# Recognition of a Microbacterium DUF3846 protein by a nanobody

A tryptophan sits in a loop of the DUF3846 domain-containing protein from Microbacterium, just after a helix that ends in arginine. This protein is the target, and the pair offers a binder a broad aromatic face beside a positive charge.

Target sequence: MPWGIYVPADEAAPLEFRLFGQYTDYQEAVGGSFQPVELKTFGADIYVNEEGKVNELPLNRRATLMLWVIERAWRNEDTLVGDAVIIGSPNDEGDTQDVPGELVTLLMKTEIYKYDVETIEKEGKWYGNQRTFDNYFEACNAALGLLDRWALASDVRVIAR

Starting nanobody (VHH): QVQLQESGGGLVQAGGSLRLSCAASGSISGLGLVTWYRQAPGKQREWVATMLDDGEIFYASSVEGRFTLSRDNAKNTVYLQMNSLKPEDTAVYYCNLHLNGEYYWGQGTQVTVSS

Co-folded model of the target and the binder:
Amino acid sequence: MPWGIYVPADEAAPLEFRLFGQYTDYQEAVGGSFQPVELKTFGADIYVNEEGKVNELPLNRRATLMLWVIERAWRNEDTLVGDAVIIGSPNDEGDTQDVPGELVTLLMKTEIYKYDVETIEKEGKWYGNQRTFDNYFEACNAALGLLDRWALASDVRVIAR
Amino acid sequence: QVQLQESGGGLVQAGGSLRLSCAASGSISGLGLVTWYRQAPGKQREWVATMLDDGEIFYASSVEGRFTLSRDNAKNTVYLQMNSLKPEDTAVYYCNLHLNGEYYWGQGTQVTVSS
């Protein structure tokens, strides 16, 4: 019975670490049938309502910013709407796993964040500076804004300071 | 039309210091994003440091702690203060300005650090 992170679309509501004891717990969290969006870097999925855009559910800005930082293929291509659940990707037997501990630490147990940038001239090297943030999602927003302003910047990441 | 002029290069012993200048002139209403590059003979051009239009700065790891970017907006000039110079810092240093969607380059200034 996996533990996951609930990410409400309402930004005033905090993230919640929850036990998803039954399949219907996911459906109740997202407000209907759900589909996975993969966070390949972390071995995790984001569950969102599969009819969320048809039903005009509100933008989930936090989930969208996180997706765009983590999975560059999604940047500026699509958004996530409605309440979301971060969960571990299924194992070889198809069983959903606990949300990776790395994500729990990053999203729920970290007080200070920074971003790093990769440049088109030196793959595999991350460059940072002294700028810090006390909110993961504001760090994501700033990092994505850097990609818009700096042509040499090819990728970003948000990490714990 | 914008022109860039680098200056301040020269010969210096290891451990020494130099200050490079990149002065912009012509039809310019301010500095945009300014980048220093360097190129040693037979090597690829290497990014050194960038100052973004909001003043945020990034340094390459090989120079962080030794090099400092600054600017004088009244003179449309960016400075690269290079301290604790090493022989591997020997290169032609180029200034690049990104302003209003256009890129401008200087001709470069030679820095030679003797051991």

All structures and binding effects described here are computed predictions, not experimental findings. Numbering is sequential along each chain, and residues belong to the binder unless assigned to the target.

Initially, Leu33, Trp47, Thr50, Leu52 and Phe58 surround the target's Trp150, while Asp53, Asp54 and Glu56 form salt bridges with its Arg149. Each variant is made from, and compared with, the best design so far, called the template.

## 1. Asp54 to Glu, Glu56 to Asp, Phe58 to Tyr

These CDR2 substitutions are predicted to be harmful, and the template stands. Both original acids pair with the target's Arg149, and Phe58 lies against a patch including target Val117, Leu146 and Trp150. The variant cannot be placed reliably. Altered acid reach or the added hydroxyl could be responsible.

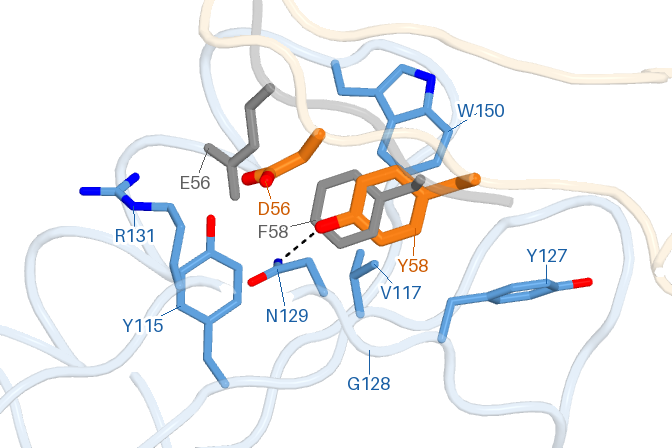
Phe58 to Tyr and Glu56 to Asp, with old side chains gray, new ones orange, and target residues including Asn129, Arg131 and Trp150 blue. Here and below, any dashes link polar atoms that lie close in one sampled model; the text counts only contacts that most of the models share.

## 2. His98 to Lys

Lysine at this CDR3 position is predicted to be helpful and enters the template. Histidine has no steady partner, whereas lysine donates a hydrogen bond to the backbone of the target's Arg149. Its longer, flexible side chain probably supplies the necessary reach.

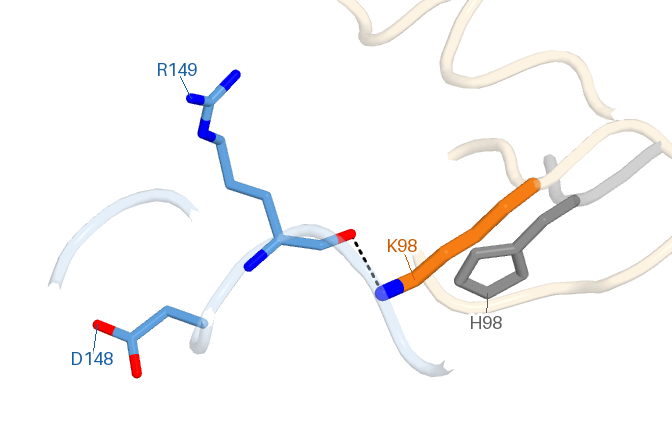
His98 to Lys, with target Asp148 and Arg149.

## 3. Leu33 to Ile, Leu52 to Met, Glu56 to Pro

The combination is predicted to be helpful, and all three substitutions are kept. In CDR1, residue 33 shifts from the target's Trp150 to its Arg149. Met52 retains leucine's contacts with target Leu146 and Trp150 and also reaches that arginine.

Pro56 rests against target Asn129, giving up glutamate's hydrogen bonds and its salt bridge to target Arg131. Ile57 also loses a backbone hydrogen bond. Better packing may outweigh these polar losses, but no single substitution can be credited.

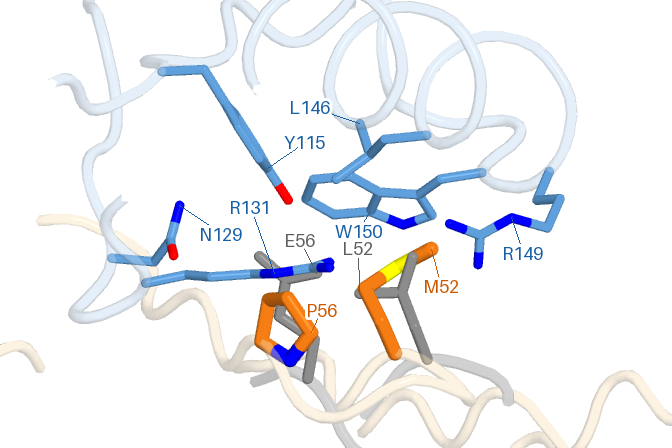
Glu56 to Pro and Leu52 to Met, with target residues including Asn129, Arg149 and Trp150.

## 4. Thr50 to Gln

This CDR2 substitution is predicted to be very harmful and is discarded. Threonine sits against the target's Trp150, and with glutamine no dependable binding arrangement emerges. The longer polar side chain may not fit beside the indole ring.

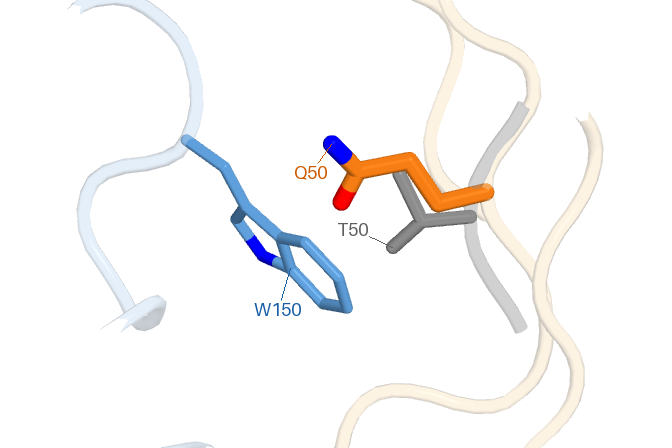
Thr50 to Gln, with target Trp150.

## 5. Thr50 to Asp, Ile57 to Gln, Phe58 to Lys

A strongly harmful effect is predicted, leaving the template unchanged. Thr50 and Phe58 both contact the target's Trp150, while Ile57 only grazes the surface. The variant's position is uncertain, plausibly because charged groups are costly to bury against a largely nonpolar patch.

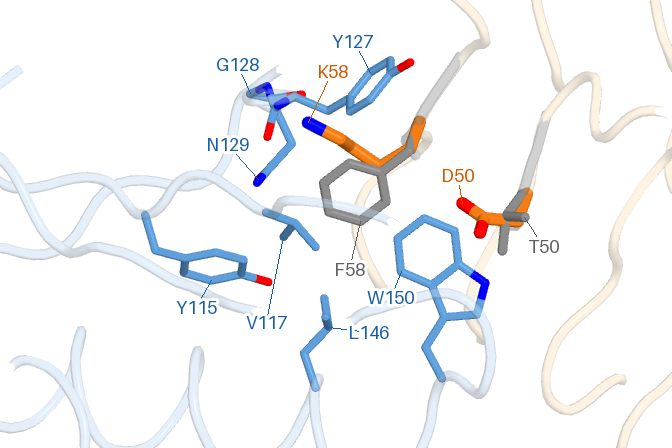
Phe58 to Lys and Thr50 to Asp, laid onto the template's pose, with target residues including Leu146 and Trp150.

## 6. Phe58 to Leu

On its own, leucine is predicted to be very harmful, so phenylalanine stays. Its ring spans the target's Val117, Tyr127, Gly128, Asn129, Leu146 and Trp150, and without it the modelled complex is unreliable. Hydrophobicity alone seems insufficient where a broad, flat ring fits.

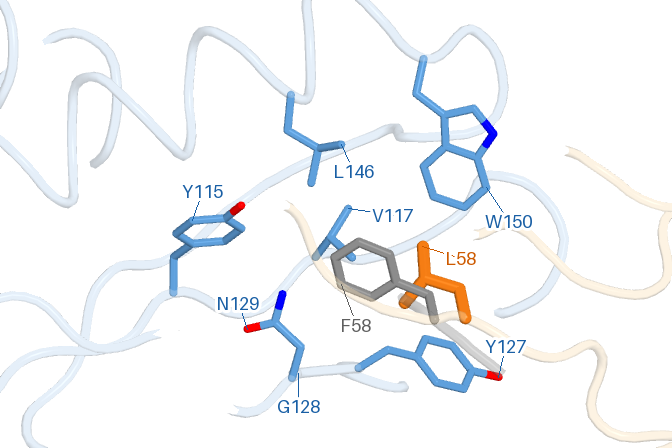
Phe58 to Leu, with target residues including Val117, Tyr127 and Trp150.

## 7. Met52 to Asn, Tyr59 to Phe

This pair is predicted to be severely harmful and is dropped. Met52 covers the target's Leu146, Arg149 and Trp150, whereas Tyr59 merely brushes its Tyr127. The variant has no clear placement. Trading methionine for a short amide is the likelier cause, although the effects are not separated.

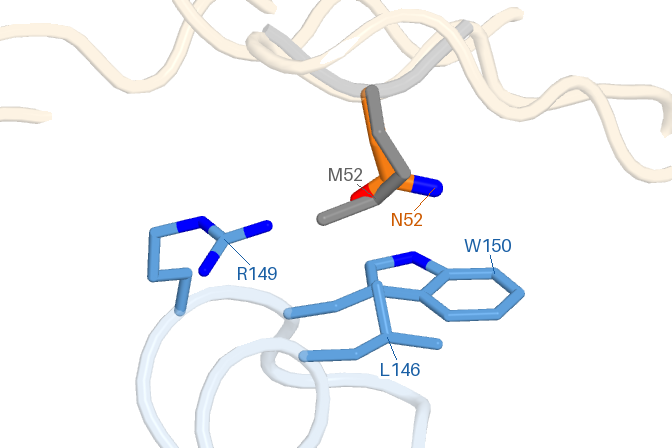
Met52 to Asn, with target Leu146, Arg149 and Trp150.

## 8. Ile33 to Phe, Thr50 to Leu, Tyr59 to Trp

Enlarging these side chains together is predicted to be very harmful, and the template is retained. Ile33 and Thr50 already lie against the target's Arg149 and Trp150, respectively. Crowding there could explain why the variant yields no convincing complex.

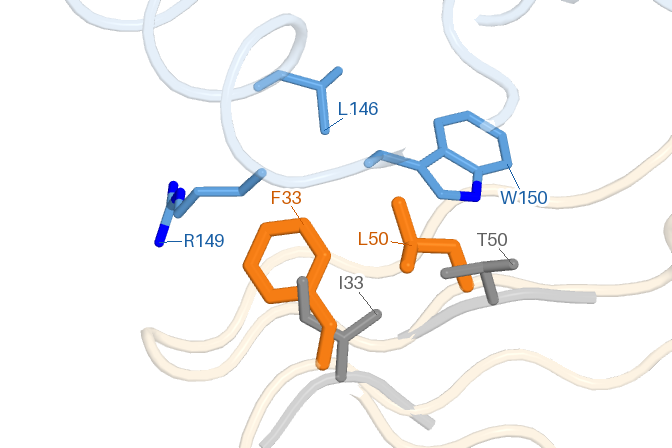
Ile33 to Phe and Thr50 to Leu, with target Leu146, Arg149 and Trp150.

## 9. Ile33 to Val, Thr35 to Asn

These CDR1 changes are predicted to be strongly harmful, and neither is kept. Valine, a carbon smaller, reduces isoleucine's packing against the target's Arg149 to a glancing touch. Residue 35 skims target Trp150 before and after. The lost packing may contribute, but these modest differences do not fully explain so large an effect.

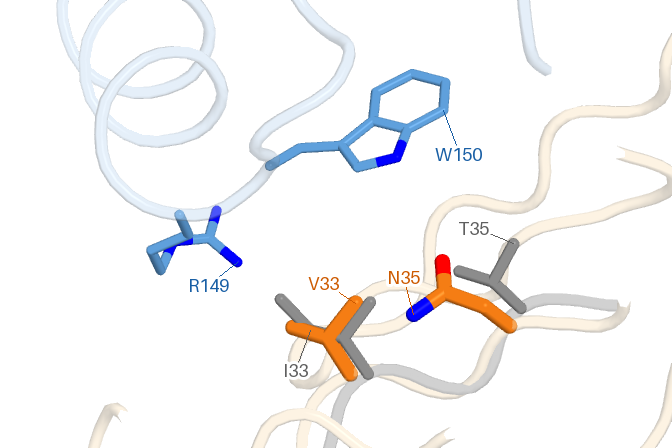
Ile33 to Val and Thr35 to Asn, with target Arg149 and Trp150.

## 10. Met52 to Ile, Phe58 to Leu, Lys98 to Met

The set is predicted to be very harmful and is not adopted. It alters the side chains beside the target's Trp150 and removes the amine that bonds to its Arg149 backbone, and no trustworthy arrangement results. Given variant 6, Leu58 alone could account for this.

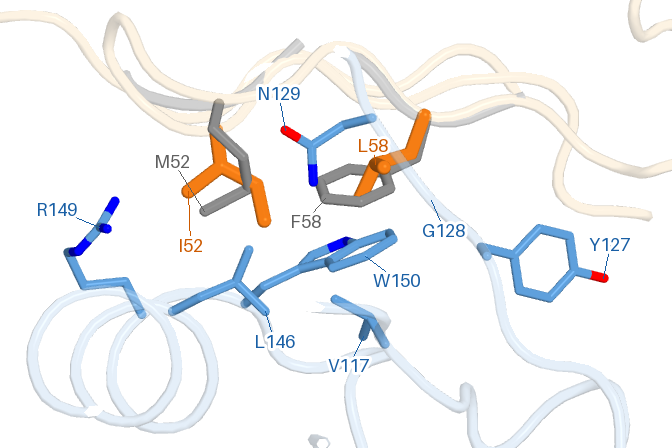
Phe58 to Leu and Met52 to Ile, laid onto the template's pose, with target residues including Leu146, Arg149 and Trp150.

## 11. Pro56 to Val, Ile57 to Met, Asn100 to Asp

These substitutions are predicted to be harmless but bring no clear gain, so the template remains. Val56 keeps proline's contact with the target's Asn129 and adds its Arg131. Residue 57 still only grazes the target, and residue 100 in CDR3 still lacks a steady partner. Their peripheral positions may explain the tolerance.

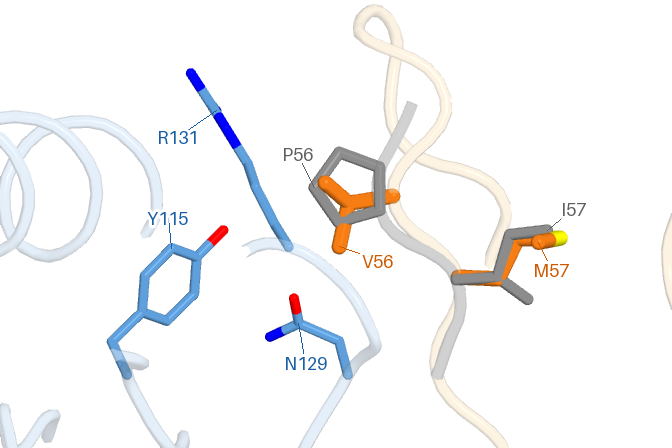
Pro56 to Val and Ile57 to Met, with target Tyr115, Asn129 and Arg131.

## 12. Asp53 to Lys

Reversing this charge is predicted to be severely harmful, and aspartate is retained. Asp53 forms a salt bridge with the target's Arg149. Lysine would turn that attraction into repulsion, a likely reason the nanobody can no longer be positioned with confidence.

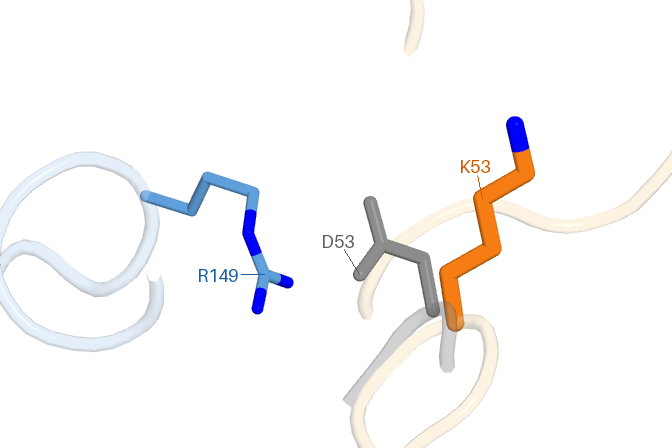
Asp53 to Lys, laid onto the template's pose, with target Arg149.

## 13. Gly32 to Pro, Tyr59 to Ile

Together these are predicted to be helpful, and both join the template. Their own contacts do not explain the gain: residue 32 has no steady partner, and residue 59 still just brushes the target's Tyr127. In the framework, however, Ser61 gains a backbone hydrogen bond with that tyrosine, and Glu64 a salt bridge with target Lys125. A stiffer CDR1 or a small shift in seating may be responsible.

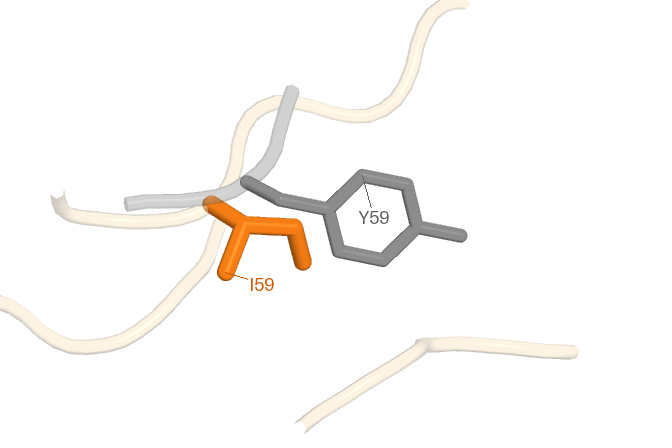
Tyr59 to Ile, with no target residue close enough to be drawn.

## 14. Thr50 to Leu, Ile57 to Trp

This variant is predicted to be very harmful and is set aside. Leu50 still contacts the target's Trp150 but lacks the hydrogen bond that threonine makes to it in the current template. Trp57 gains packing and a backbone hydrogen bond with target Gln130, and Phe58 reaches target Gly128. Meanwhile, Met52 loses the target's Arg149 and Trp150, and Trp47 loses its contact with target Glu121. Gains at the edge apparently cannot repay losses at the centre.

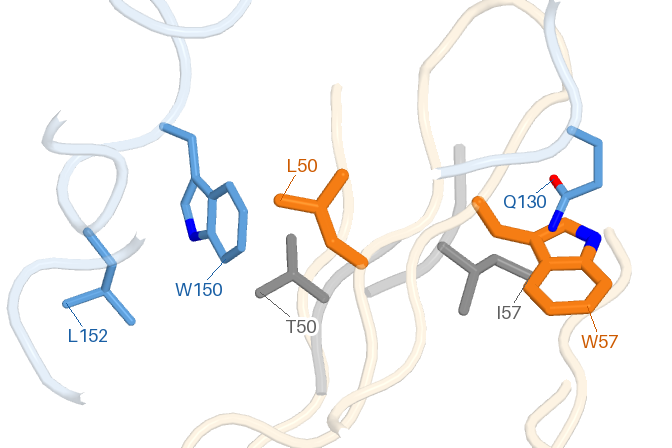
Ile57 to Trp and Thr50 to Leu, with target Gln130, Trp150 and Leu152.

## 15. Asp54 to Pro

Proline here is predicted to be strongly harmful, so Asp54 stays. The aspartate forms salt bridges with the target's Arg131 and Arg149, while the variant has no well-defined binding mode. Proline both removes the charge and constrains the backbone, and either could matter.

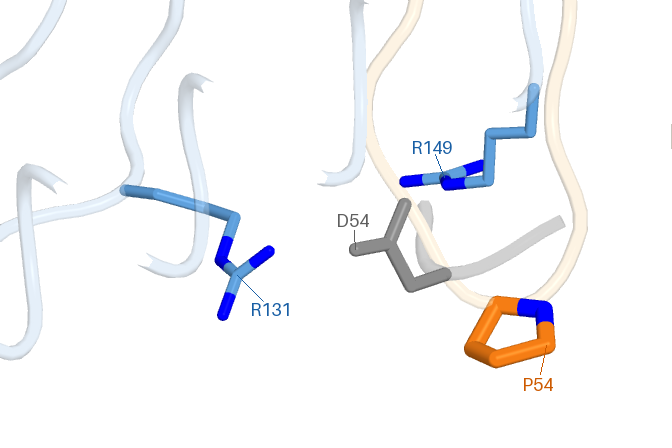
Asp54 to Pro, with target Arg131 and Arg149.

## 16. Thr35 to Ala, Phe58 to Ile, Ile59 to Leu

A very harmful effect is predicted, and the template is unchanged. Thr35 and Ile59 touch the target only lightly, whereas Phe58 covers the patch beside its Trp150. The variant's placement is doubtful, most plausibly because the ring is lost, as in variant 6.

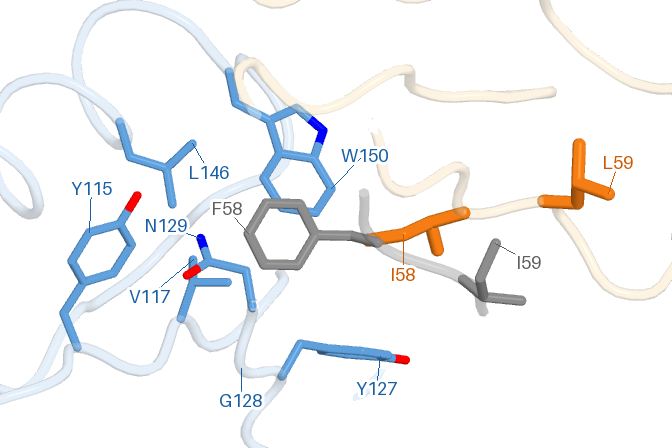
Phe58 to Ile and Ile59 to Leu, with target residues including Tyr127, Leu146 and Trp150.

## The resulting design

Variant 13 is the best overall and is predicted to be far better than the start. It carries the new residues Pro32, Ile33, Met52, Pro56, Ile59 and Lys98, and its interface is modelled with confidence.

Final sequence: QVQLQESGGGLVQAGGSLRLSCAASGSISGLPIVTWYRQAPGKQREWVATMMDDGPIFIASSVEGRFTLSRDNAKNTVYLQMNSLKPEDTAVYYCNLKLNGEYYWGQGTQVTVSS

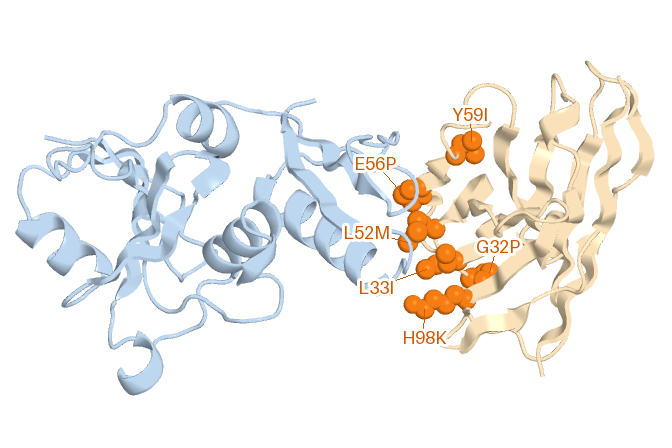
The final complex, with the target pale blue, the binder pale orange, and side chains that differ from the start as orange spheres.

## What the target wants

The predictions favor a close-fitting, mostly nonpolar surround for the target's Trp150: phenylalanine at 58, a small hydrogen-bonding threonine at 50 and a flexible methionine at 52. Framework Trp47, never varied, completes it. For the target's Arg149, they favor aspartates at 53 and 54, isoleucine packing from 33, and lysine at 98 to reach the backbone. Ser61 and Glu64 add polar contacts farther out.

Positions 56, 57 and 100 appear more tolerant, and the support for Pro32, Ile33, Met52, Pro56 and Ile59 comes only from combined substitutions. The predictions argue against losing the ring at 58, adding bulk or charge at 50, placing a short polar residue at 52, or removing the acids at 53 and 54.